# Replacements in a minibinder against a fungal N-acetyltransferase domain

Target, an N-acetyltransferase domain-containing protein from Agaricineae: MPHIEDNGQDVLILKISSQNTVDLRHSVLWPDMPREHVVLPEDAHGMHYGAFLPRTNQPVAVISLFRAPIPIGVLAERQTSPDGSYPPMVGEDTVRFRKFACNPQYQGRGIGTQLLRYALSMARSELGVTIAWCDARRATQEWYAKRGFVPFGDTFFKGPVEYVRMKLDLDASVDVPRKPRTRVEDV

Starting binder, 66 residues: QKSDDFSDDDVRRLLKFAKKIYERFKDSDSKVFIVRLSLNFIANNPKASPEAFRKLIEFLKKIIKK

Predicted structure:
Amino acid sequence: MPHIEDNGQDVLILKISSQNTVDLRHSVLWPDMPREHVVLPEDAHGMHYGAFLPRTNQPVAVISLFRAPIPIGVLAERQTSPDGSYPPMVGEDTVRFRKFACNPQYQGRGIGTQLLRYALSMARSELGVTIAWCDARRATQEWYAKRGFVPFGDTFFKGPVEYVRMKLDLDASVDVPRKPRTRVEDV
Amino acid sequence: QKSDDFSDDDVRRLLKFAKKIYERFKDSDSKVFIVRLSLNFIANNPKASPEAFRKLIEFLKKIIKK
Repeated sequence: MPHIEDNGQDVLILKISSQNTVDLRHSVLWPDMPREHVVLPEDAHGMHYGAFLPRTNQPVAVISLFRAPIPIGVLAERQTSPDGSYPPMVGEDTVRFRKFACNPQYQGRGIGTQLLRYALSMARSELGVTIAWCDARRATQEWYAKRGFVPFGDTFFKGPVEYVRMKLDLDASVDVPRKPRTRVEDV
Repeated sequence: QKSDDFSDDDVRRLLKFAKKIYERFKDSDSKVFIVRLSLNFIANNPKASPEAFRKLIEFLKKIIKK
């Protein structure tokens, strides 16, 4: 039976191919660059997800996840080898997310939050990771903070724009369960 | 990629979503949308059980006949 006033949105989040992310990555993040600019070398081994609304021809939001260590020099809890080098990973499995893009016409509906939480829940269940992290412009820090992320390491600049790394402890988060919730029927 | 509970759950969620959309709109645009979404999903989730895929395919056949 159709509903005009569903309690949420009719949003379906699915694992998708990296190719299915390219149109939205391009149009949202880099519309004036060639399409290959948004293709990542690591896409072949990433986990990619898209959010779909009824009767749209492509996902309205996309995100890509990669098993990647937190960069050297920003880990307060890391251990060093006797020669001073940074070990590949000490005691933690981390996931980085990149190319998180939401169609501007659909922003403000919680779609980005739903997609992020679903993707991170899948990373917990499939990869066993305990930390999620990203590079964030300083201007977006509050958006991530409201979603349980905390800044780590020093801020840094790329040209005049300040950036901060943000991370989420997945074991401590109540919003990212090991088994993702069905979005259409969520309570 | 896992082929167990998560893959079958994704098929069930897709089928539920597709049924909801078709009942809401019942038009050729909805049929095209549902078919394209389902085919893309099948290509990306080859490890779901044959029974889960069978239910999805039966639904697709039903709406195409209409």

The target site spans strand residues Leu12, Leu14 and Phe52, the loop from Leu53 to Asn57, and helical residues including Asp10 and Tyr118. The binder meets it with two helices and an N-terminal loop.

All structures and binding effects here come from computation, not experiment. Each mutant carries replacements in the binder and is compared with the parent sequence, the best design up to that point.

## Lys20Arg

Suppose Lys20Arg were present in the first helix. Would predicted binding be poorer?

Prediction: No, about as good as before. Arginine keeps lysine's salt bridge to target Asp10, though not its packing there. The parent sequence stays.

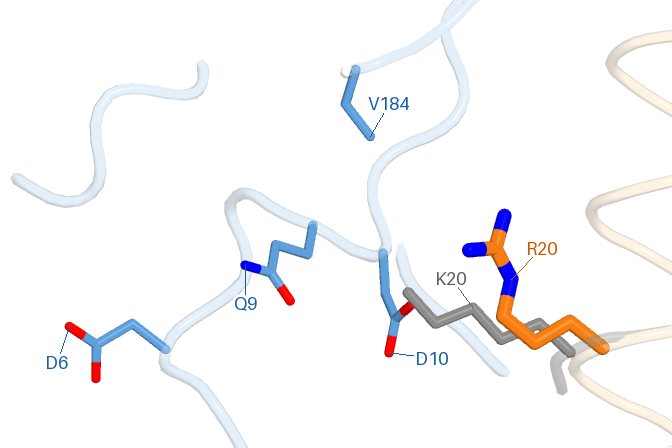
Lys20Arg near target Asp10, with the old side chain gray, the new one orange and target residues blue. Dashes in these pictures mark polar contacts in a single prediction; a bond that most other predictions lack is treated as absent in the text.

## Arg13Glu and Phe33His

Is the pair Arg13Glu and Phe33His expected to enhance or reduce affinity?

Prediction: Reduce it. In the parent sequence, Arg13 hydrogen-bonds to target Tyr118 and the Ile13 backbone, while Phe33 lies against target Pro54, Arg55 and Thr56. The mutant cannot be placed reliably. Either the charge reversal or the more polar ring could be responsible.

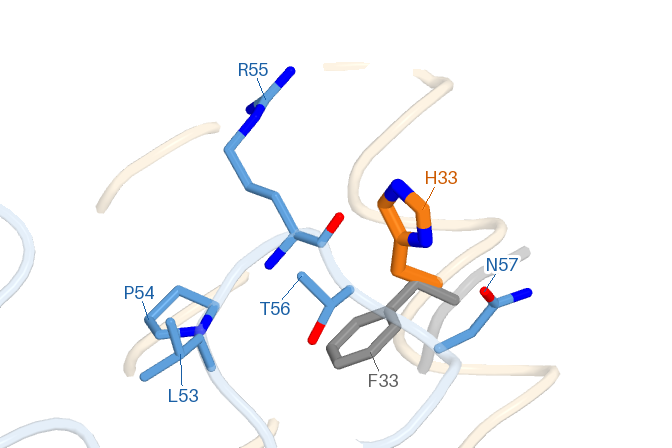
Phe33His beside target residues Leu53 to Asn57.

## Asn44Leu

Classify predicted binding with Asn44Leu, in the second helix, as increased, decreased or unchanged.

Prediction: Essentially unchanged. Leucine keeps the contact with target Ile16 and adds Ser17, but binder Asn40 loses its hydrogen bond to target Asn20. Gains and losses may cancel.

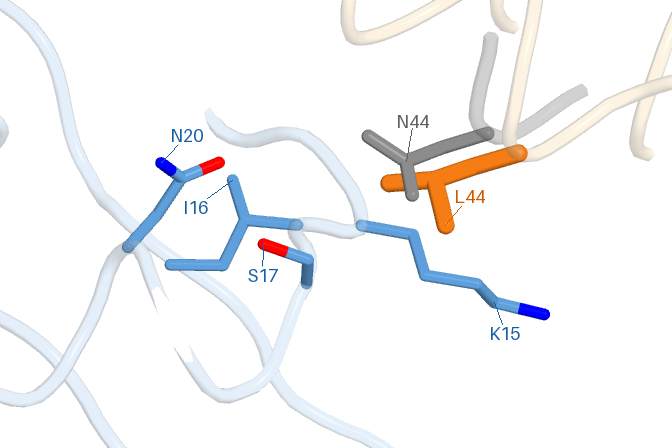
Asn44Leu near target Ile16 and Ser17.

## Lys2Met

Suppose the N-terminal loop carried Lys2Met. Would modelled binding suffer?

Prediction: No, it is about the same. Lysine has no persistent target contact and methionine only grazes target Glu126, so this position seems peripheral.

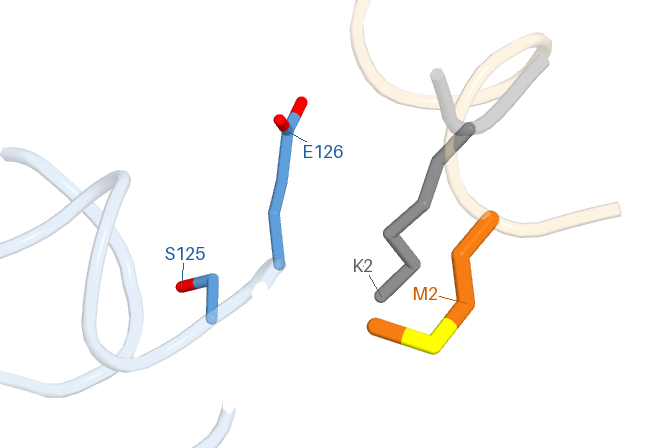
Lys2Met near target Ser125 and Glu126.

## Gln1Ala and Leu37Tyr

Are Gln1Ala and Leu37Tyr together expected to be affinity-enhancing or affinity-reducing?

Prediction: Reducing. No dependable binding arrangement emerges. Binder Gln1 has no lasting contact, whereas Leu37 rests on target Leu14 and Phe52. A bulky ring there is the likelier cause, though it is not tested alone.

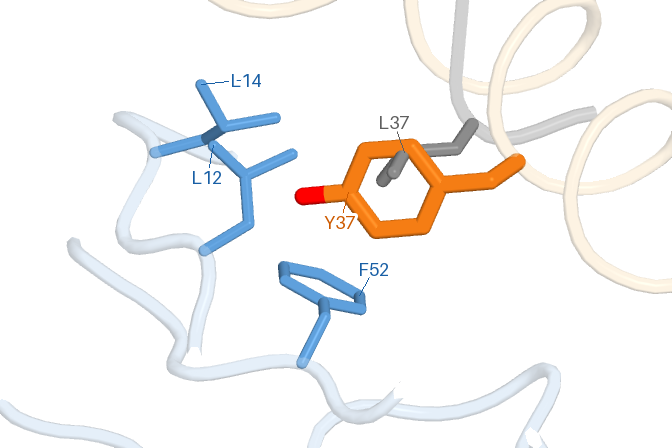
Leu37Tyr beside target Leu12, Leu14 and Phe52.

## Arg24Leu

Does Arg24Leu leave predicted binding increased, decreased or unchanged?

Prediction: Decreased. Arginine, in the first helix, forms a salt bridge with target Asp6. Leucine cannot, and the mutant's placement becomes uncertain, suggesting that this acidic region needs a positive partner.

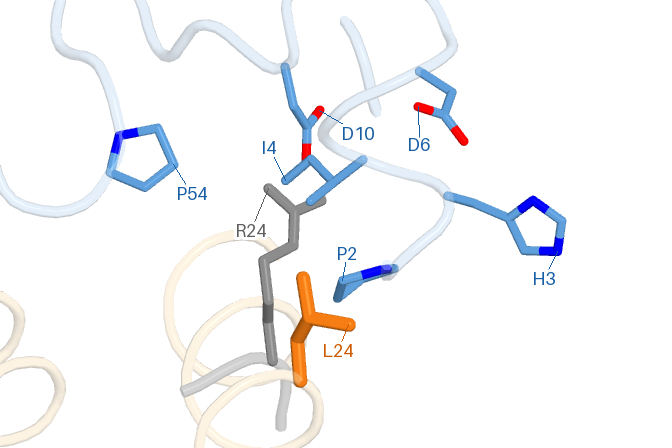
Arg24Leu near target Asp6 and Asp10.

## Asp29Glu and Asn40Ile

Suppose the second helix carried Asp29Glu and Asn40Ile. Would the model show a poorer binder?

Prediction: No, a far better one. The longer Glu29 keeps the salt bridge to target Arg55 and also packs against it. Ile40 trades a hydrogen bond with target Asn20 for nonpolar contact with target Ile16 and Phe52. Either or both may help, and this mutant becomes the parent sequence.

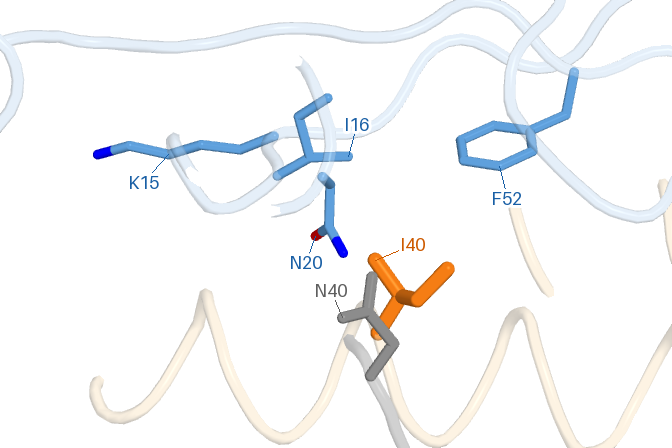
Asn40Ile among target Lys15, Ile16, Asn20 and Phe52.

## Phe17Leu and Phe25Ser

Is combining Phe17Leu with Phe25Ser expected to raise or lower affinity?

Prediction: Lower it sharply. In the first helix, Phe17 covers target Asp10, Val11, Leu12 and Pro54, and Phe25 leans on target Arg55. Without both rings, no convincing complex forms in the model, but the blame cannot be divided.

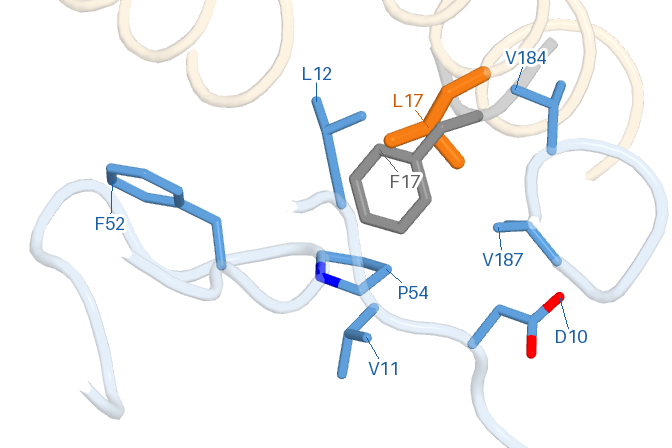
Phe17Leu near target Asp10, Val11, Leu12 and Pro54.

## Phe6Tyr and Leu37Phe

Classify the predicted effect of Phe6Tyr with Leu37Phe: increased, decreased or unchanged binding?

Prediction: Greatly decreased. Binder Phe6 nestles among target Met122, Ser125, Glu126, Pro180 and Arg181, and Leu37 touches target Phe52. The mutant's position is unresolved. The added hydroxyl or the new ring might crowd its site.

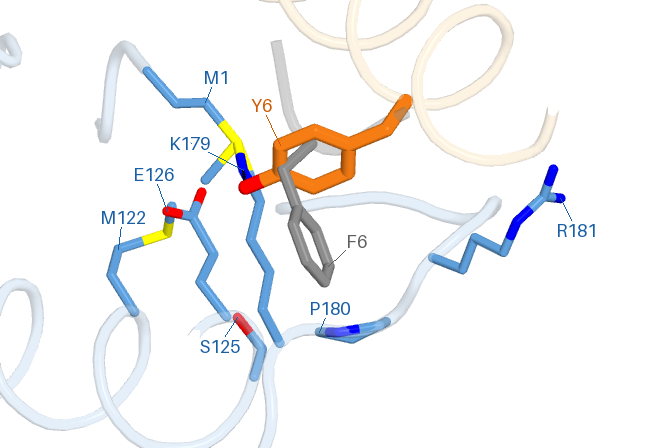
Phe6Tyr among target Met122, Ser125, Glu126, Pro180 and Arg181.

## Ser30Trp

Suppose Ser30Trp were present in the second helix. Would predicted binding weaken?

Prediction: Yes, greatly. Serine only brushes target Arg55, and with tryptophan the binder cannot be placed with confidence. A light contact may not mean there is room for a large ring.

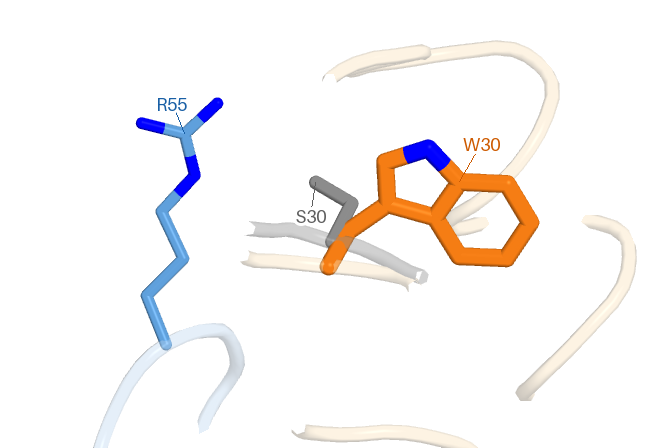
Ser30Trp beside target Arg55.

## Ile40Lys

Is Ile40Lys expected to be affinity-enhancing or affinity-reducing?

Prediction: Strongly reducing. Lysine hydrogen-bonds to the backbone of target Asn57 but abandons isoleucine's packing on target Ile16 and Phe52. Binder Asn44 also loses its bond to the target Ser17 backbone. Nonpolar contact appears to be worth more at position 40 than the new polar bond.

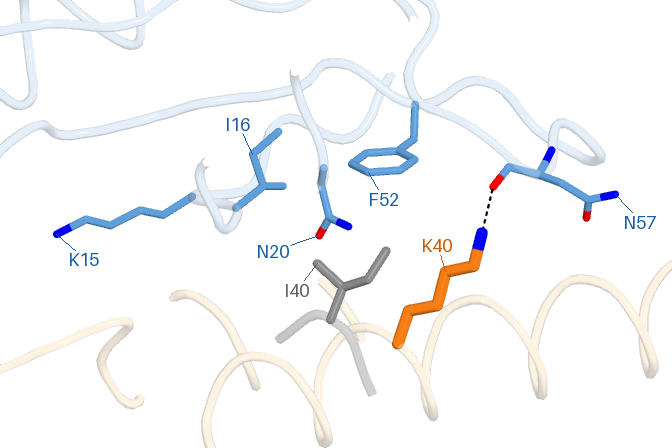
Ile40Lys near target Ile16, Phe52 and Asn57.

## Phe17Val

Classify modelled binding with Phe17Val as increased, decreased or unchanged.

Prediction: Greatly decreased. The mutant has no reliable placement. Valine is nonpolar but probably too short to cover the surface that phenylalanine spans, from target Leu12 to Pro54.

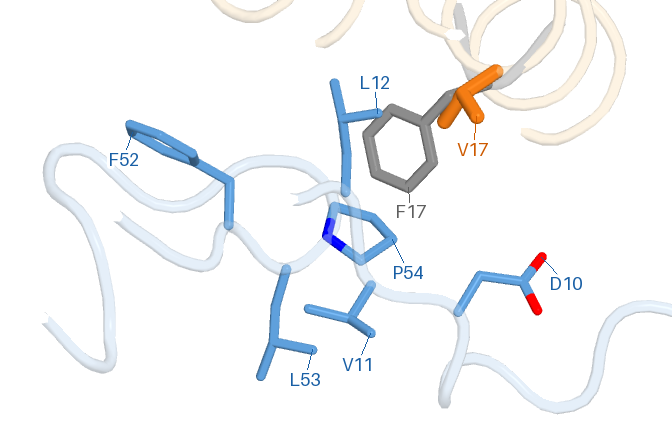
Phe17Val, laid onto the parent sequence's pose, near target Leu12 and Pro54.

## Phe6Tyr and Arg13Phe

Suppose Phe6Tyr accompanied Arg13Phe. Would the predicted binder be poorer?

Prediction: Yes, far poorer. Phe13 removes a positive charge near target Lys179 and meets target Leu12, but the binder shifts. Tyr6 leaves the site around target Met122 for Arg183, binder Asp10 loses its hydrogen bond to target Tyr118, and binder Phe17 leaves target Pro54. The new contacts apparently do not compensate, and either replacement could drive the shift.

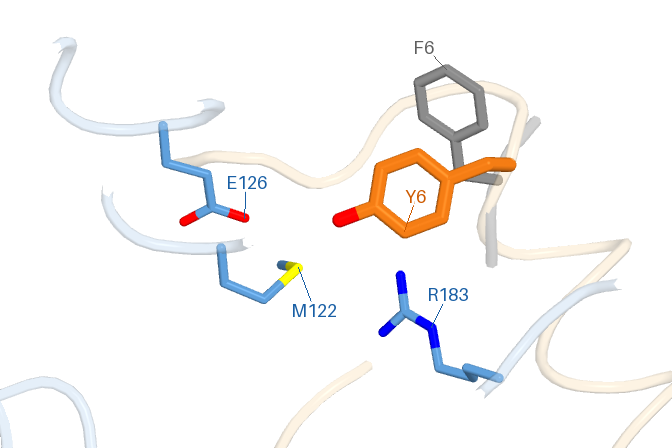
Phe6Tyr, with the old binder laid onto the new pose, near target Met122, Glu126 and Arg183.

## Arg36Leu

Is Arg36Leu, in the second helix, expected to enhance or reduce affinity?

Prediction: Reduce it greatly. Arginine hydrogen-bonds to target Asn57, which leucine's side chain cannot do. The mutant finds no well-defined position, so this polar link may help anchor the helix.

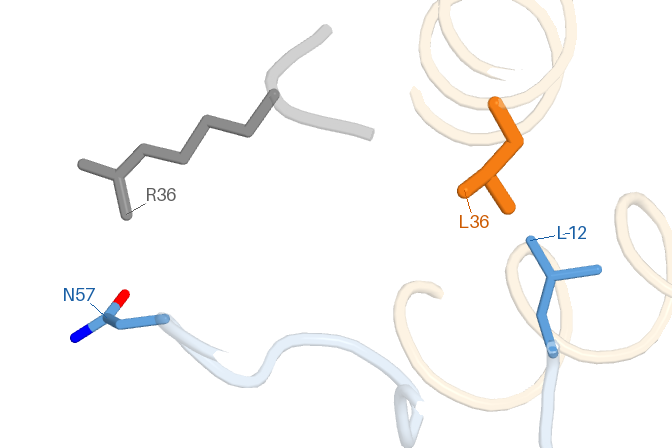
Arg36Leu, laid onto the parent sequence's pose, near target Leu12 and Asn57.

## Phe6His and Leu37Lys

Do Phe6His and Leu37Lys leave predicted binding increased, decreased or unchanged?

Prediction: Greatly decreased. Both put polar groups where the parent sequence has nonpolar ones, against target Met122 and Phe52 respectively. Burying either could be costly, but with no trustworthy model of the complex the cause stays open.

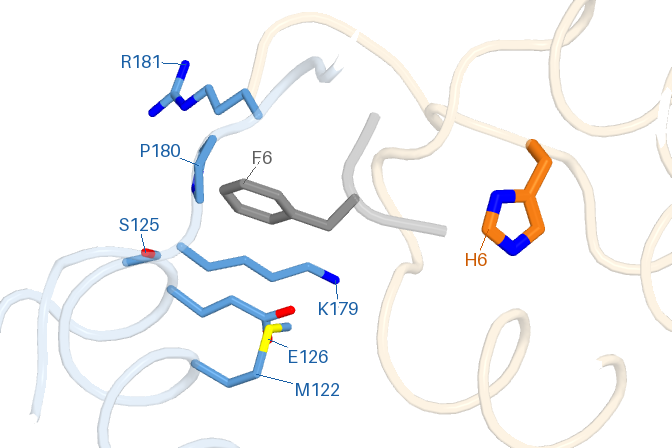
Phe6His, laid onto the parent sequence's pose, near target Met122, Ser125 and Pro180.

## Phe17Ile and Leu37Ile

Suppose both Phe17Ile and Leu37Ile were present. Would computed binding be poorer?

Prediction: No, about as good as before. The binder shifts: Ile17 keeps target Leu12 and reaches Val184, while Ile37 adds target Leu12 to Phe52. Binder Phe25 picks up target Pro54, which position 17 gives up, and binder Phe6 loses several contacts. Repacking may explain why the smaller residue at 17 is tolerated here. The parent sequence stays.

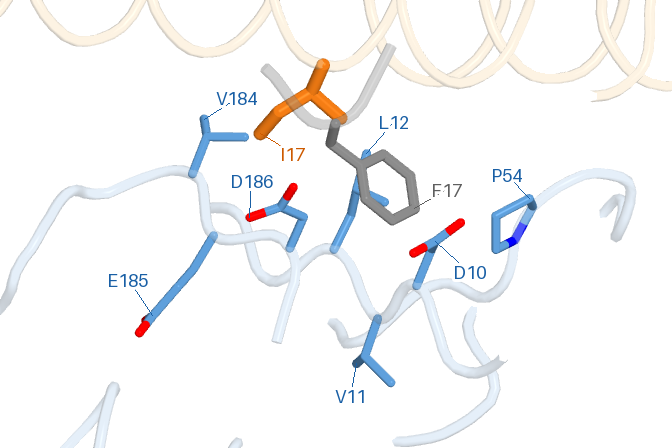
Phe17Ile near target Leu12, Pro54 and Val184.

## Lys20Asn and Ile21Val

Is the pair Lys20Asn and Ile21Val expected to be affinity-enhancing or affinity-reducing?

Prediction: Enhancing. Asn20 gives up the salt bridge to target Asp10 and makes no stable contact, while Val21 touches target Pro54 as isoleucine does. These contacts do not explain the gain, and neither replacement is tested alone. Both enter the parent sequence.

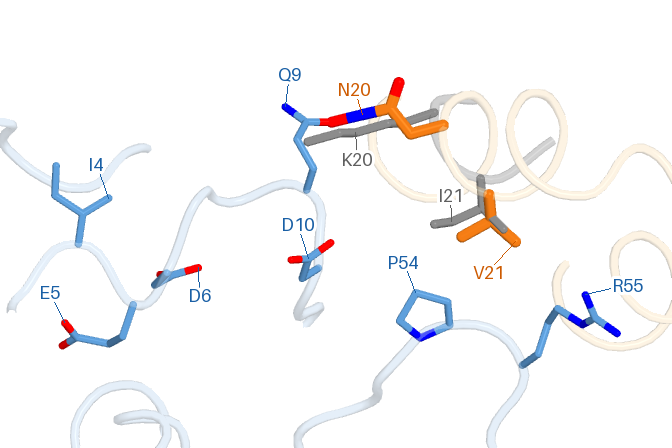
Lys20Asn and Ile21Val near target Asp10 and Pro54.

## Leu37Met

Classify the predicted effect of Leu37Met on binding as increased, decreased or unchanged.

Prediction: Increased. Methionine keeps leucine's contacts with target Leu14 and Phe52 and adds Leu12. Binder Ile40 gains target Leu14, Phe33 gains target Leu53, and Asp9 hydrogen-bonds to target Thr182. A flexible, uncharged chain seems to fit this hydrophobic patch well. The replacement is kept.

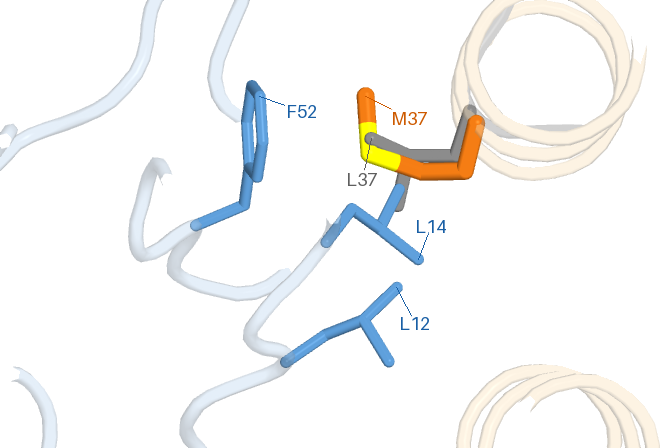
Leu37Met against target Leu12, Leu14 and Phe52.

## What this target wants from a binder

The best design carries Lys20Asn, Ile21Val, Asp29Glu, Leu37Met and Asn40Ile. Its interface is modelled with confidence, and it is predicted to bind far better than the starting binder.

Final binder: QKSDDFSDDDVRRLLKFAKNVYERFKDSESKVFIVRMSLIFIANNPKASPEAFRKLIEFLKKIIKK

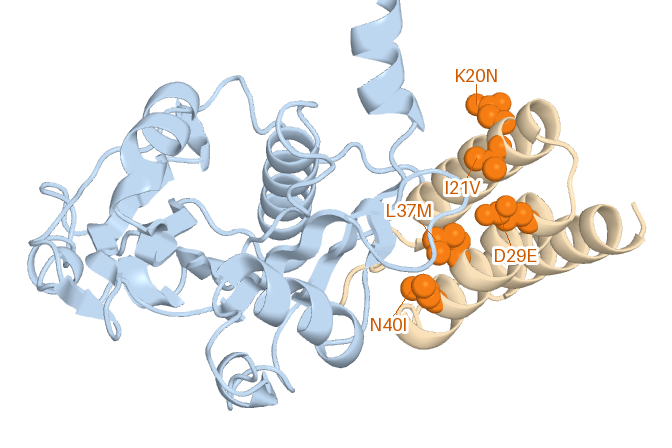
The whole final complex, with the target pale blue, the binder pale orange and side chains that differ from the start as orange spheres.

The predictions favor a nonpolar core over target Leu12, Leu14, Phe52 and Pro54, supplied by binder Phe17, Phe33, Met37 and Ile40. Position 17 seems to need bulk, although isoleucine is tolerated alongside Ile37. Binder Phe6 holds a separate site near target Ser125 and Arg181.

Around the core, they favor matched polar partners: binder Arg24 facing target Asp6 and Asp10, binder Glu29 facing target Arg55, and binder Arg36 bonding to target Asn57. Binder positions 2, 20 and 44 appear more forgiving.

They disfavor valine at binder position 17, leucine at 24 or 36, tryptophan at 30 and lysine at 40. Replacing binder Phe6, Arg13, Phe25 or Phe33, or putting a ring or charge at 37, also looks risky, though that evidence comes only from double mutants.